# A minibinder against *Polaribacter filamentus* lysozyme

Target lysozyme sequence: MSKLKYLIIHCTATPEGREVTKEDIEQWHLVERGWSRVGYRDIIHLNGGLENLIDYNQDDTIDPWEISNGAHGFNGNSAHVVYVGGTEKNDIKKSKDTRTFEQHRSLQLYVLFMILRHPNIKVIGHNEVSKKDCPGFNVGEWLRSICVDEINIGLKK

Starting 79-residue minibinder: DREEKVVRQIIDVLKEVYFEVQVEENEVGVVEEPEIDLLRSEDGDSFSLIIRAGGKEFTIYAPNIYEVFYKALLNFADR

The two are predicted to dock like this:
């Protein structure tokens, strides 16, 4: 077991307003990419609904069966959450913060409960540990706007 | 101290969420401020989160404060 150090926020990189199901994620990750496991613990749907994608303990460690493939080099010490969306409605190559009002609230709650469980966790965006534009917004700036303590904000600079 | 601050932040956000749920479900516009109570059992072995909104009450039980809030977030999936 390893200590959980990061919560990494992703988007599905799909057009604004387009539904994404658990089955879509499984198709992409397990079938098309051939991963042994879905890359995210939980998904936040357009209506703000949280759906669990892989089993995990609600403790401060990552058991071997909880490891997911959300970010290369970070999977053994990170939890991954994804929101549906992340690109412009008519241009999937153009990143956008497409979070609905409900997704904003649910993601805020998700972050806060992770901090409650893991007081020293660093919350970061996928774009802070990869060359991708995912999740389509600056996570550090967002976290400051919702009054998350600097100790929990994992900016590179 | 930081734990208490985070708990208060979570409760504040939950109140906003359940306020909006009431608005969406109540055609006549009768909306009351949601009430949320976090209680620890006398022996300290469990927590309950009691949510009163829209004339309804439900309770979430868990062995620790983290799980009680995680379960509250999962309830949105059942809407």
């Amino acid at each position: 077991m390893s200590k959980l150090k990061y919560l990494i926020i992703h988007c599905t990189a799909t057009p604004e307003g387009r539904e994404v199901t658990k089955e879509d994620i499984e198709q992409w990750h397990l079938v098309e990419r051939g991963w042994s496991r879905v890359g995210y613990r939980d998904i936040i749907h357009l209506n703000g609904g949280l759906e669990n994608l892989i089993d995990y303990n609600q403790d401060d460690t990552i058991d071997p069966w909880e490891i997911s493939n959300g970010a290369h080099g970070f999977n053994g010490n990170s939890a991954h959450v994804v929101y549906v969306g992340g690109t412009e409605k008519n241009d999937i190559k153009k990143s956008k913060d497409t979070r609905t009002f409900e997704q904003h609230r649910s993601l805020q709650l998700y972050v806060l409960f992770m901090i409650l469980r893991h007081p020293n966790i660093k919350v970061i965006g996928h774009n802070e540990v990869s060359k991708k534009d995912c999740p389509g917004f600056n996570v550090g700036e967002w976290l400051r706007s919702i009054c998350v303590d600097e100790i929990n904000i994992g900016l590179k600079k | 101290d930081r734990e208490e601050k985070v708990v208060r932040q979570i409760i504040d956000v939950l109140k906003e969420v359940y306020f909006e749920v009431q608005v969406e479900e109540n055609e006549v516009g009768v909306v009351e401020e949601p009430e949320i109570d976090l209680l620890r059992s006398e022996d300290g072995d469990s927590f309950s989160l009691i949510i009163r909104a829209g004339g309804k009450e439900f309770t979430i039980y868990a062995p620790n404060i983290y799980e009680v809030f995680y379960k509250a977030l999962l309830n949105f999936a059942d809407r």

The site centred on a hydrophobic helix face of the target (Leu109, Leu112, Phe113, Leu116), bordered by Arg105, a strand carrying Leu50 and a loop carrying Asp149. The starting binder covered it with two helices. All structures were computed, and every binding outcome is a prediction from a modelled interface score, not a measurement. Each variant was built on the best design so far, the incumbent, and compared with it.

## The two binder helices

N75H replaced a helix 2 asparagine that had no stable contact with the target. The variant ranked about level with the incumbent and was set aside. His75 found no partner either.

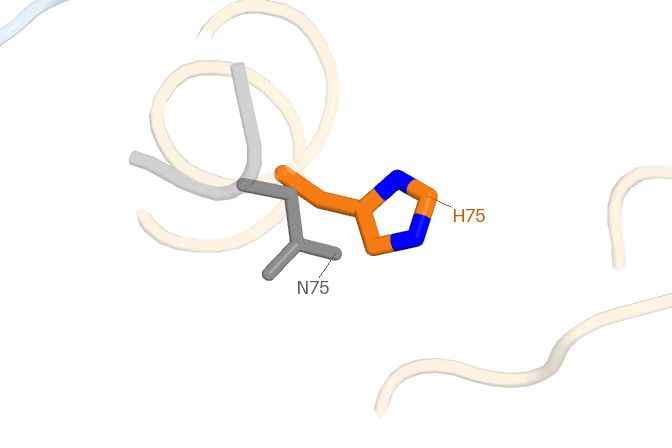
Binder substitution N75H, old side chain in gray and new in orange, with no target residue (blue in other close-ups) near enough to draw. Only one of the repeated predictions is pictured each time, with dashes for its possible hydrogen bonds; the text counts only contacts that most of the models share.

K5R and V6W came together in helix 1, where Lys5 had grazed target Asp149 and Val6 had rested on target Leu112 and Leu116. The pair came out behind in the prediction. Arg5 formed a salt bridge to Asp149, while Trp6 lay against target Ile115 and Asp149 instead of the leucines. The indole may have been too bulky for valine's place, though neither substitution was tested alone.

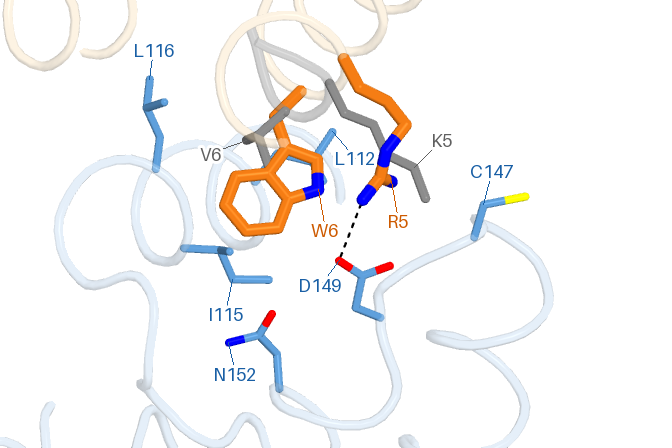
Binder V6W and K5R beside target Leu112, Ile115, Leu116 and Asp149.

R2D was paired with V13A. Binder Arg2 had a salt bridge to target Asp149 and hydrogen bonds to target Asn152 and the Pro119 backbone; binder Val13 touched target Gln108 and Leu109. This was a poorer predicted binder. Asp2 held none of arginine's contacts, and Ala13 kept only Leu109. An acid near Asp149 and thinner hydrophobic packing could both have contributed.

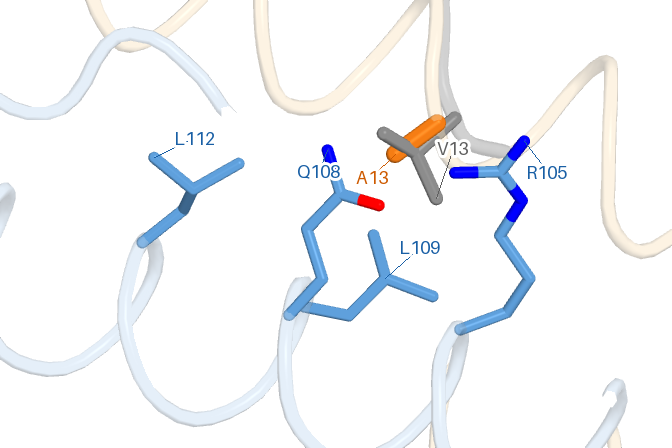
Binder V13A among target Arg105, Gln108, Leu109 and Leu112.

L14I and Y66L altered both helices, at Leu14, which met target Leu109, and Tyr66, which met target Phe113 and Arg117. The variant ranked worse. Leu66 kept those partners and added target Leu116, but Ile14 scarcely reached Leu109, and binder Ile65 lost Leu116. A β-branched side chain at position 14 may have lacked leucine's reach.

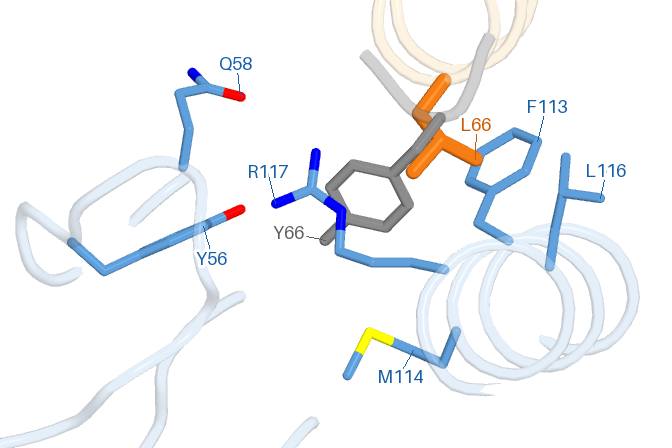
Binder Y66L near target Phe113, Leu116 and Arg117.

Y66S and L74K put polar residues in place of that tyrosine and of binder Leu74, which lay on target Leu50. The prediction hardly moved, and the incumbent stayed. Ser66 retained only target Arg117, and Lys74 brushed target Leu50 and Asn52. Neither original side chain seemed essential in this background.

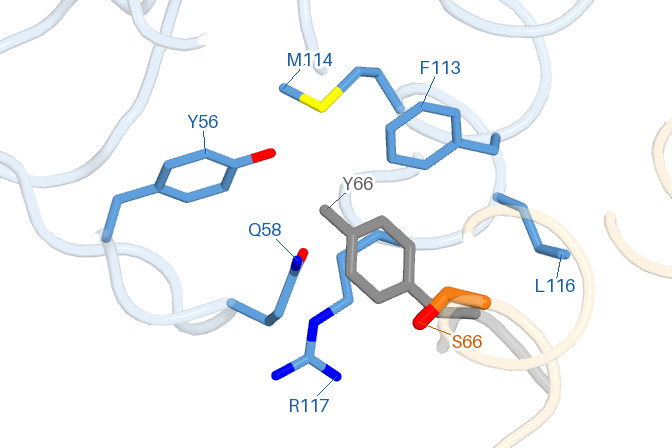
Binder Y66S with target Gln58, Phe113 and Arg117.

F19E placed an acid at a helix 1 position with no lasting target contact. It was roughly even by the score and was not kept. Glu19 also stayed clear of the target, the likely reason it mattered little, although binder Ile10 picked up target Phe113.

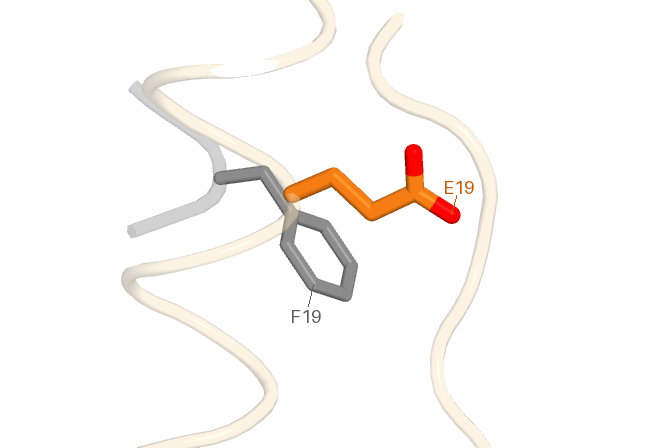
Binder F19E, with no target residue close enough to show.

V13L and L14V exchanged two binder neighbours that both touched target Leu109, with Val13 also meeting target Gln108. The variant came out far behind in the prediction. Leu13 kept both partners, but Val14 only skimmed Leu109, and binder Arg2 lost its bonds to target Asp149 and Asn152. As with isoleucine, β-branching at position 14 was a plausible cause, though added bulk at 13 could not be excluded.

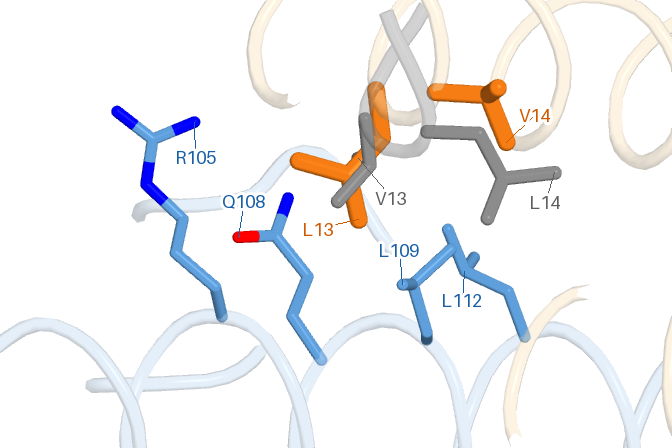
Binder V13L and L14V facing target Arg105, Gln108, Leu109 and Leu112.

F69P removed a helix 2 ring that leaned on target Leu116. The ranking was essentially unchanged, so the incumbent remained. The binder shifted, bringing Pro69 against target Leu109 and Phe113, while binder Arg2 traded target Asp149 and Asn152 for Asn120 and Ile151. Proline usually strains a helix, and the new contacts may have offset that cost.

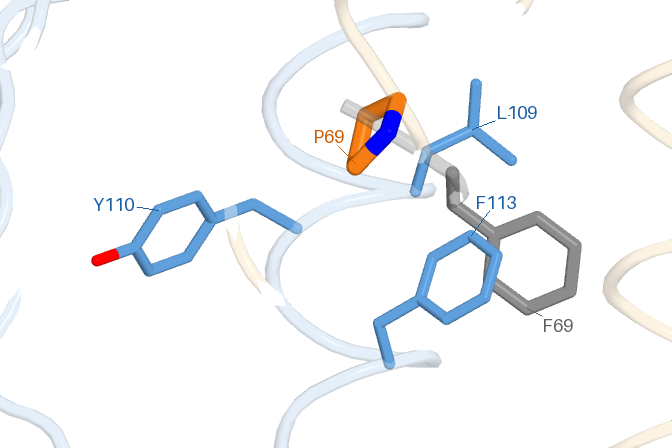
F69P near target Leu109, Tyr110 and Phe113, with the old binder laid onto the new pose.

Q9L came with F76W. Binder Gln9 had touched target Leu112 and hydrogen-bonded to the target Cys147 backbone, and binder Phe76 had touched target Leu109. The result was a comparable predicted binder and was not adopted. Leu9 met both partners without the hydrogen bond, and Trp76 only grazed target Ser106 and Leu109. Nonpolar contact perhaps compensated at position 9, while the larger ring found no extra packing.

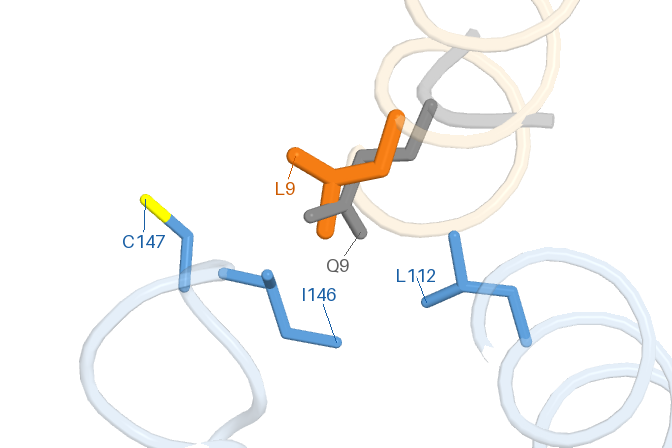
Binder Q9L beside target Leu112, Ile146 and Cys147.

V17D and Y66Q replaced binder Val17, which lay against target Arg105, and Tyr66, against target Phe113 and Arg117. The pair was inferior by the score. Asp17 made no stable contact, and it was binder Glu20 that gained a salt bridge to Arg105. Gln66 touched target Leu116 and Arg117. Since position 66 had seemed to tolerate serine, the loss of valine's packing was the likelier cause.

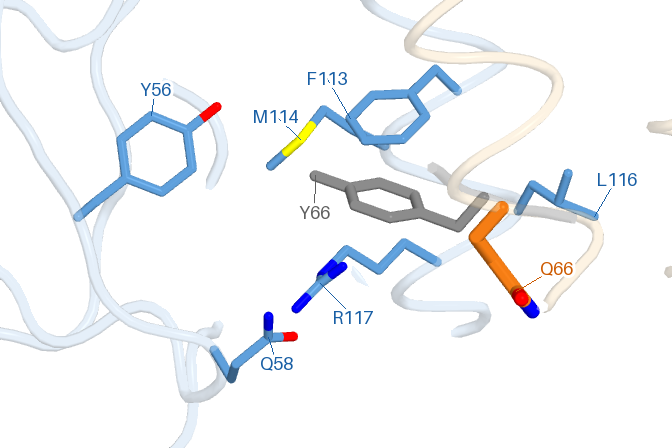
Binder Y66Q alongside target Phe113, Leu116 and Arg117.

## Helix 2, its surroundings and the target's Leu50 strand

P34V, in a binder loop, and A72V, in helix 2, changed residues that had no persistent target contact. The variant came out ahead in the prediction and became the incumbent. Neither valine engaged the target, so the contacts did not explain the gain; an effect on the binder's own fold was possible.

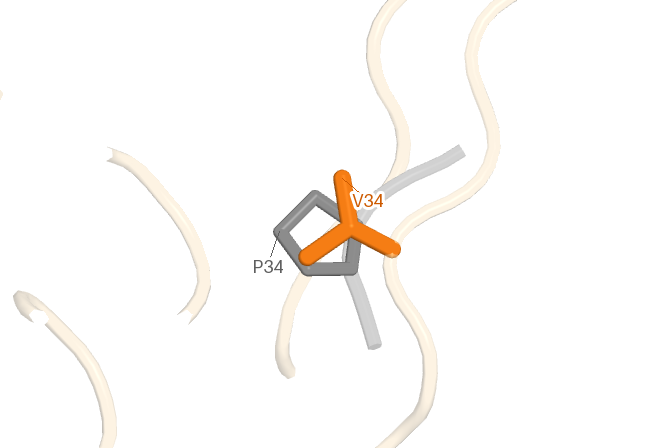
Binder P34V, with no target residue in drawing range.

D78N removed a charge near the end of helix 2, where Asp78 had no regular target partner. It was a better predicted binder and was carried forward. Asn78 hydrogen-bonded to the backbone of target Leu50, and binder Ala77 met target Gly49. Unlike a carboxylate, an amide can donate a hydrogen bond, which probably suited the strand. The gain came despite binder Tyr70 losing target Asp42 and binder Val7 losing target Leu116.

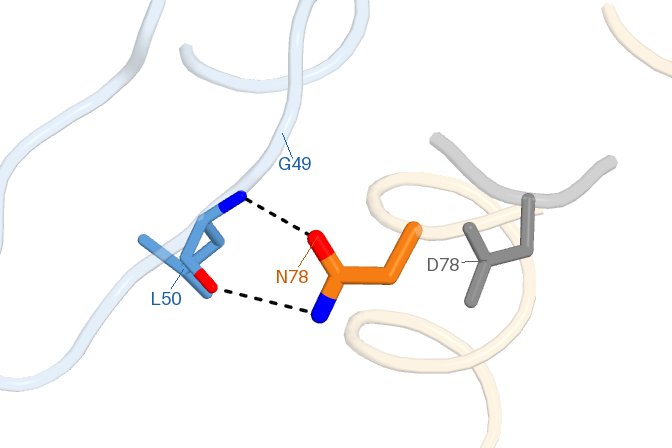
Binder D78N next to target Gly49 and Leu50.

N75H was tried on this new incumbent, in which Asn75 still made no firm target contact. This time it ranked worse. His75 did not engage the target either, so the contacts left unexplained why a once neutral substitution now carried a cost.

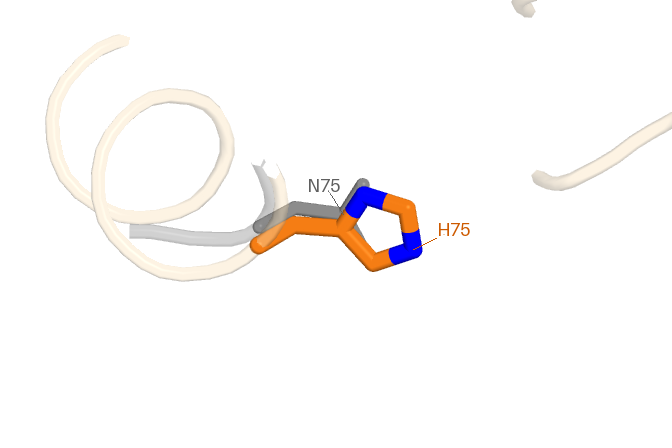
Binder N75H, with no target residue near enough to appear.

L74K was then combined with N75H; of the two old binder residues, only Leu74 touched the target, at Leu50. The variant was far inferior by the score. Neither new residue held a contact, binder Asn78 lost its hydrogen bond to Leu50, and binder Lys5 lost a salt bridge to target Asp149. The drop exceeded that of N75H alone, suggesting that lysine, tolerated earlier alongside Y66S, was costly once this helix end was tied to the strand.

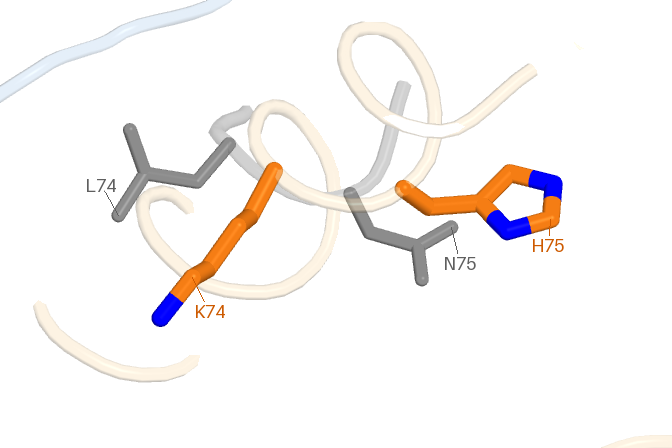
L74K and N75H, with the old binder laid onto the new pose and no target residue close enough to draw.

K71Q neutralized a helix 2 lysine that had no consistent partner on the target. It came out behind in the prediction. Gln71 had none either, and the contacts offered no reason, though the binder did become more negative overall.

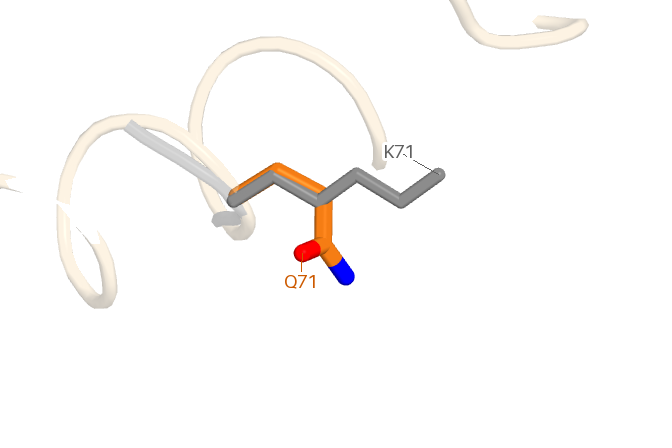
Binder K71Q, with no target residue within drawing distance.

K71Q and N75H were next made together, at two binder positions that both stood off the target. The result was a much poorer predicted binder. No new contact appeared, and the two unexplained penalties seemed to accumulate.

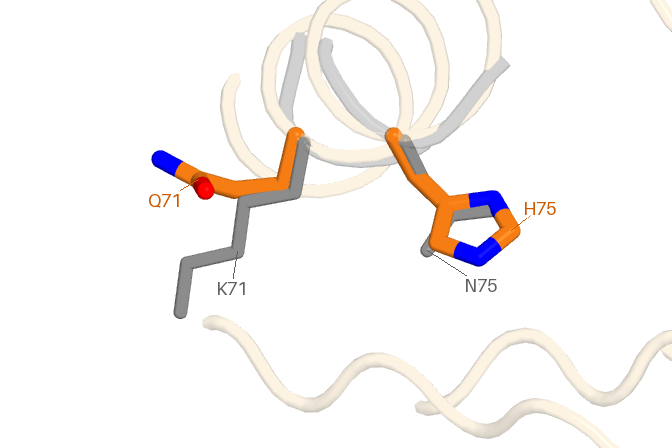
Binder K71Q and N75H, with no target residue near enough to show.

D1N and L74W changed the binder's first residue, which had no stable target contact, and the leucine resting on target Leu50. The pair was superior by the score and became the incumbent. Asn1 stayed free, whereas Trp74 spread across target Asp42, Leu50, Glu51 and Asn52, and binder Leu73 gained target Phe113. The broad indole probably covered the strand surface better than leucine, although a contribution from D1N could not be ruled out.

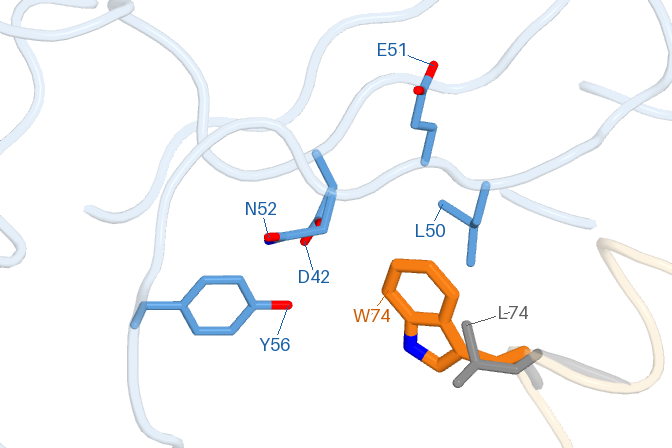
Binder L74W against target Asp42, Leu50, Glu51 and Asn52.

I60A shrank a residue in binder strand 3 and V68Y enlarged one in helix 2; neither had held a target contact. The variant ranked far worse. Both new residues stayed off the target, but the pose moved: binder Tyr66 lost target Leu116 and Arg117, and binder Phe47 reached Leu116. Disturbed packing within the binder may have reshaped its binding face.

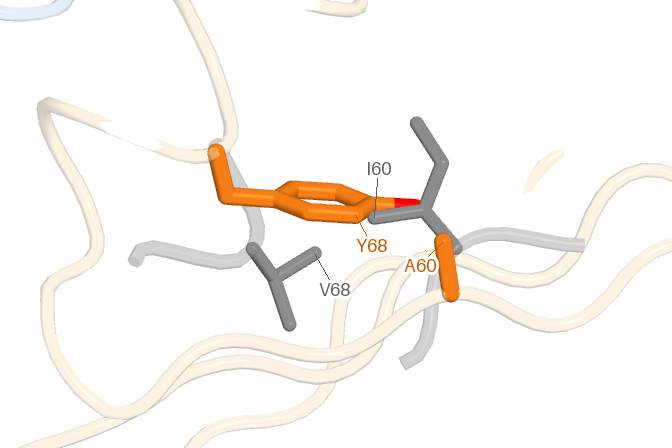
Binder I60A and V68Y, with no target residue close enough to include.

## The whole interface

The best design carried D1N, P34V, A72V, L74W and D78N. It ranked far better than the start, and its interface was predicted with confidence.

Final sequence: NREEKVVRQIIDVLKEVYFEVQVEENEVGVVEEVEIDLLRSEDGDSFSLIIRAGGKEFTIYAPNIYEVFYKVLWNFANR

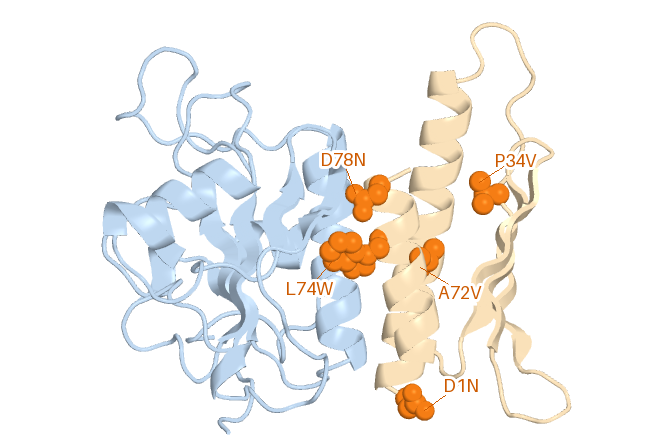
The final complex, target in pale blue and binder in pale orange, with side chains that differ from the start as orange spheres.

The predictions favored a hydrophobic binder face over target Leu109, Leu112, Phe113 and Leu116, supplied by Val6, Ile10, Val13 and Leu14 in helix 1 and by Leu73 and nearby aromatics in helix 2. At the rim, the best design kept binder Arg2 by target Asp149, and binder Glu16, Val17 and Glu20 around target Arg105. Several of these positions were never varied, while 9, 66, 69 and 76 accepted at least one replacement. At the target's Leu50 strand, the predictions favored a neutral amide at binder position 78 and, probably, a broad aromatic at 74.

They disfavored variants with tryptophan at binder position 6, β-branched residues at 14 or aspartate at 2 or 17, all seen only in paired substitutions, and lysine at 74 once Asn78 was present. Binder positions outside the interface also counted: the predictions favored valines at 34 and 72 as a pair, with Ile60, Val68, Lys71 and Asn75 left in place.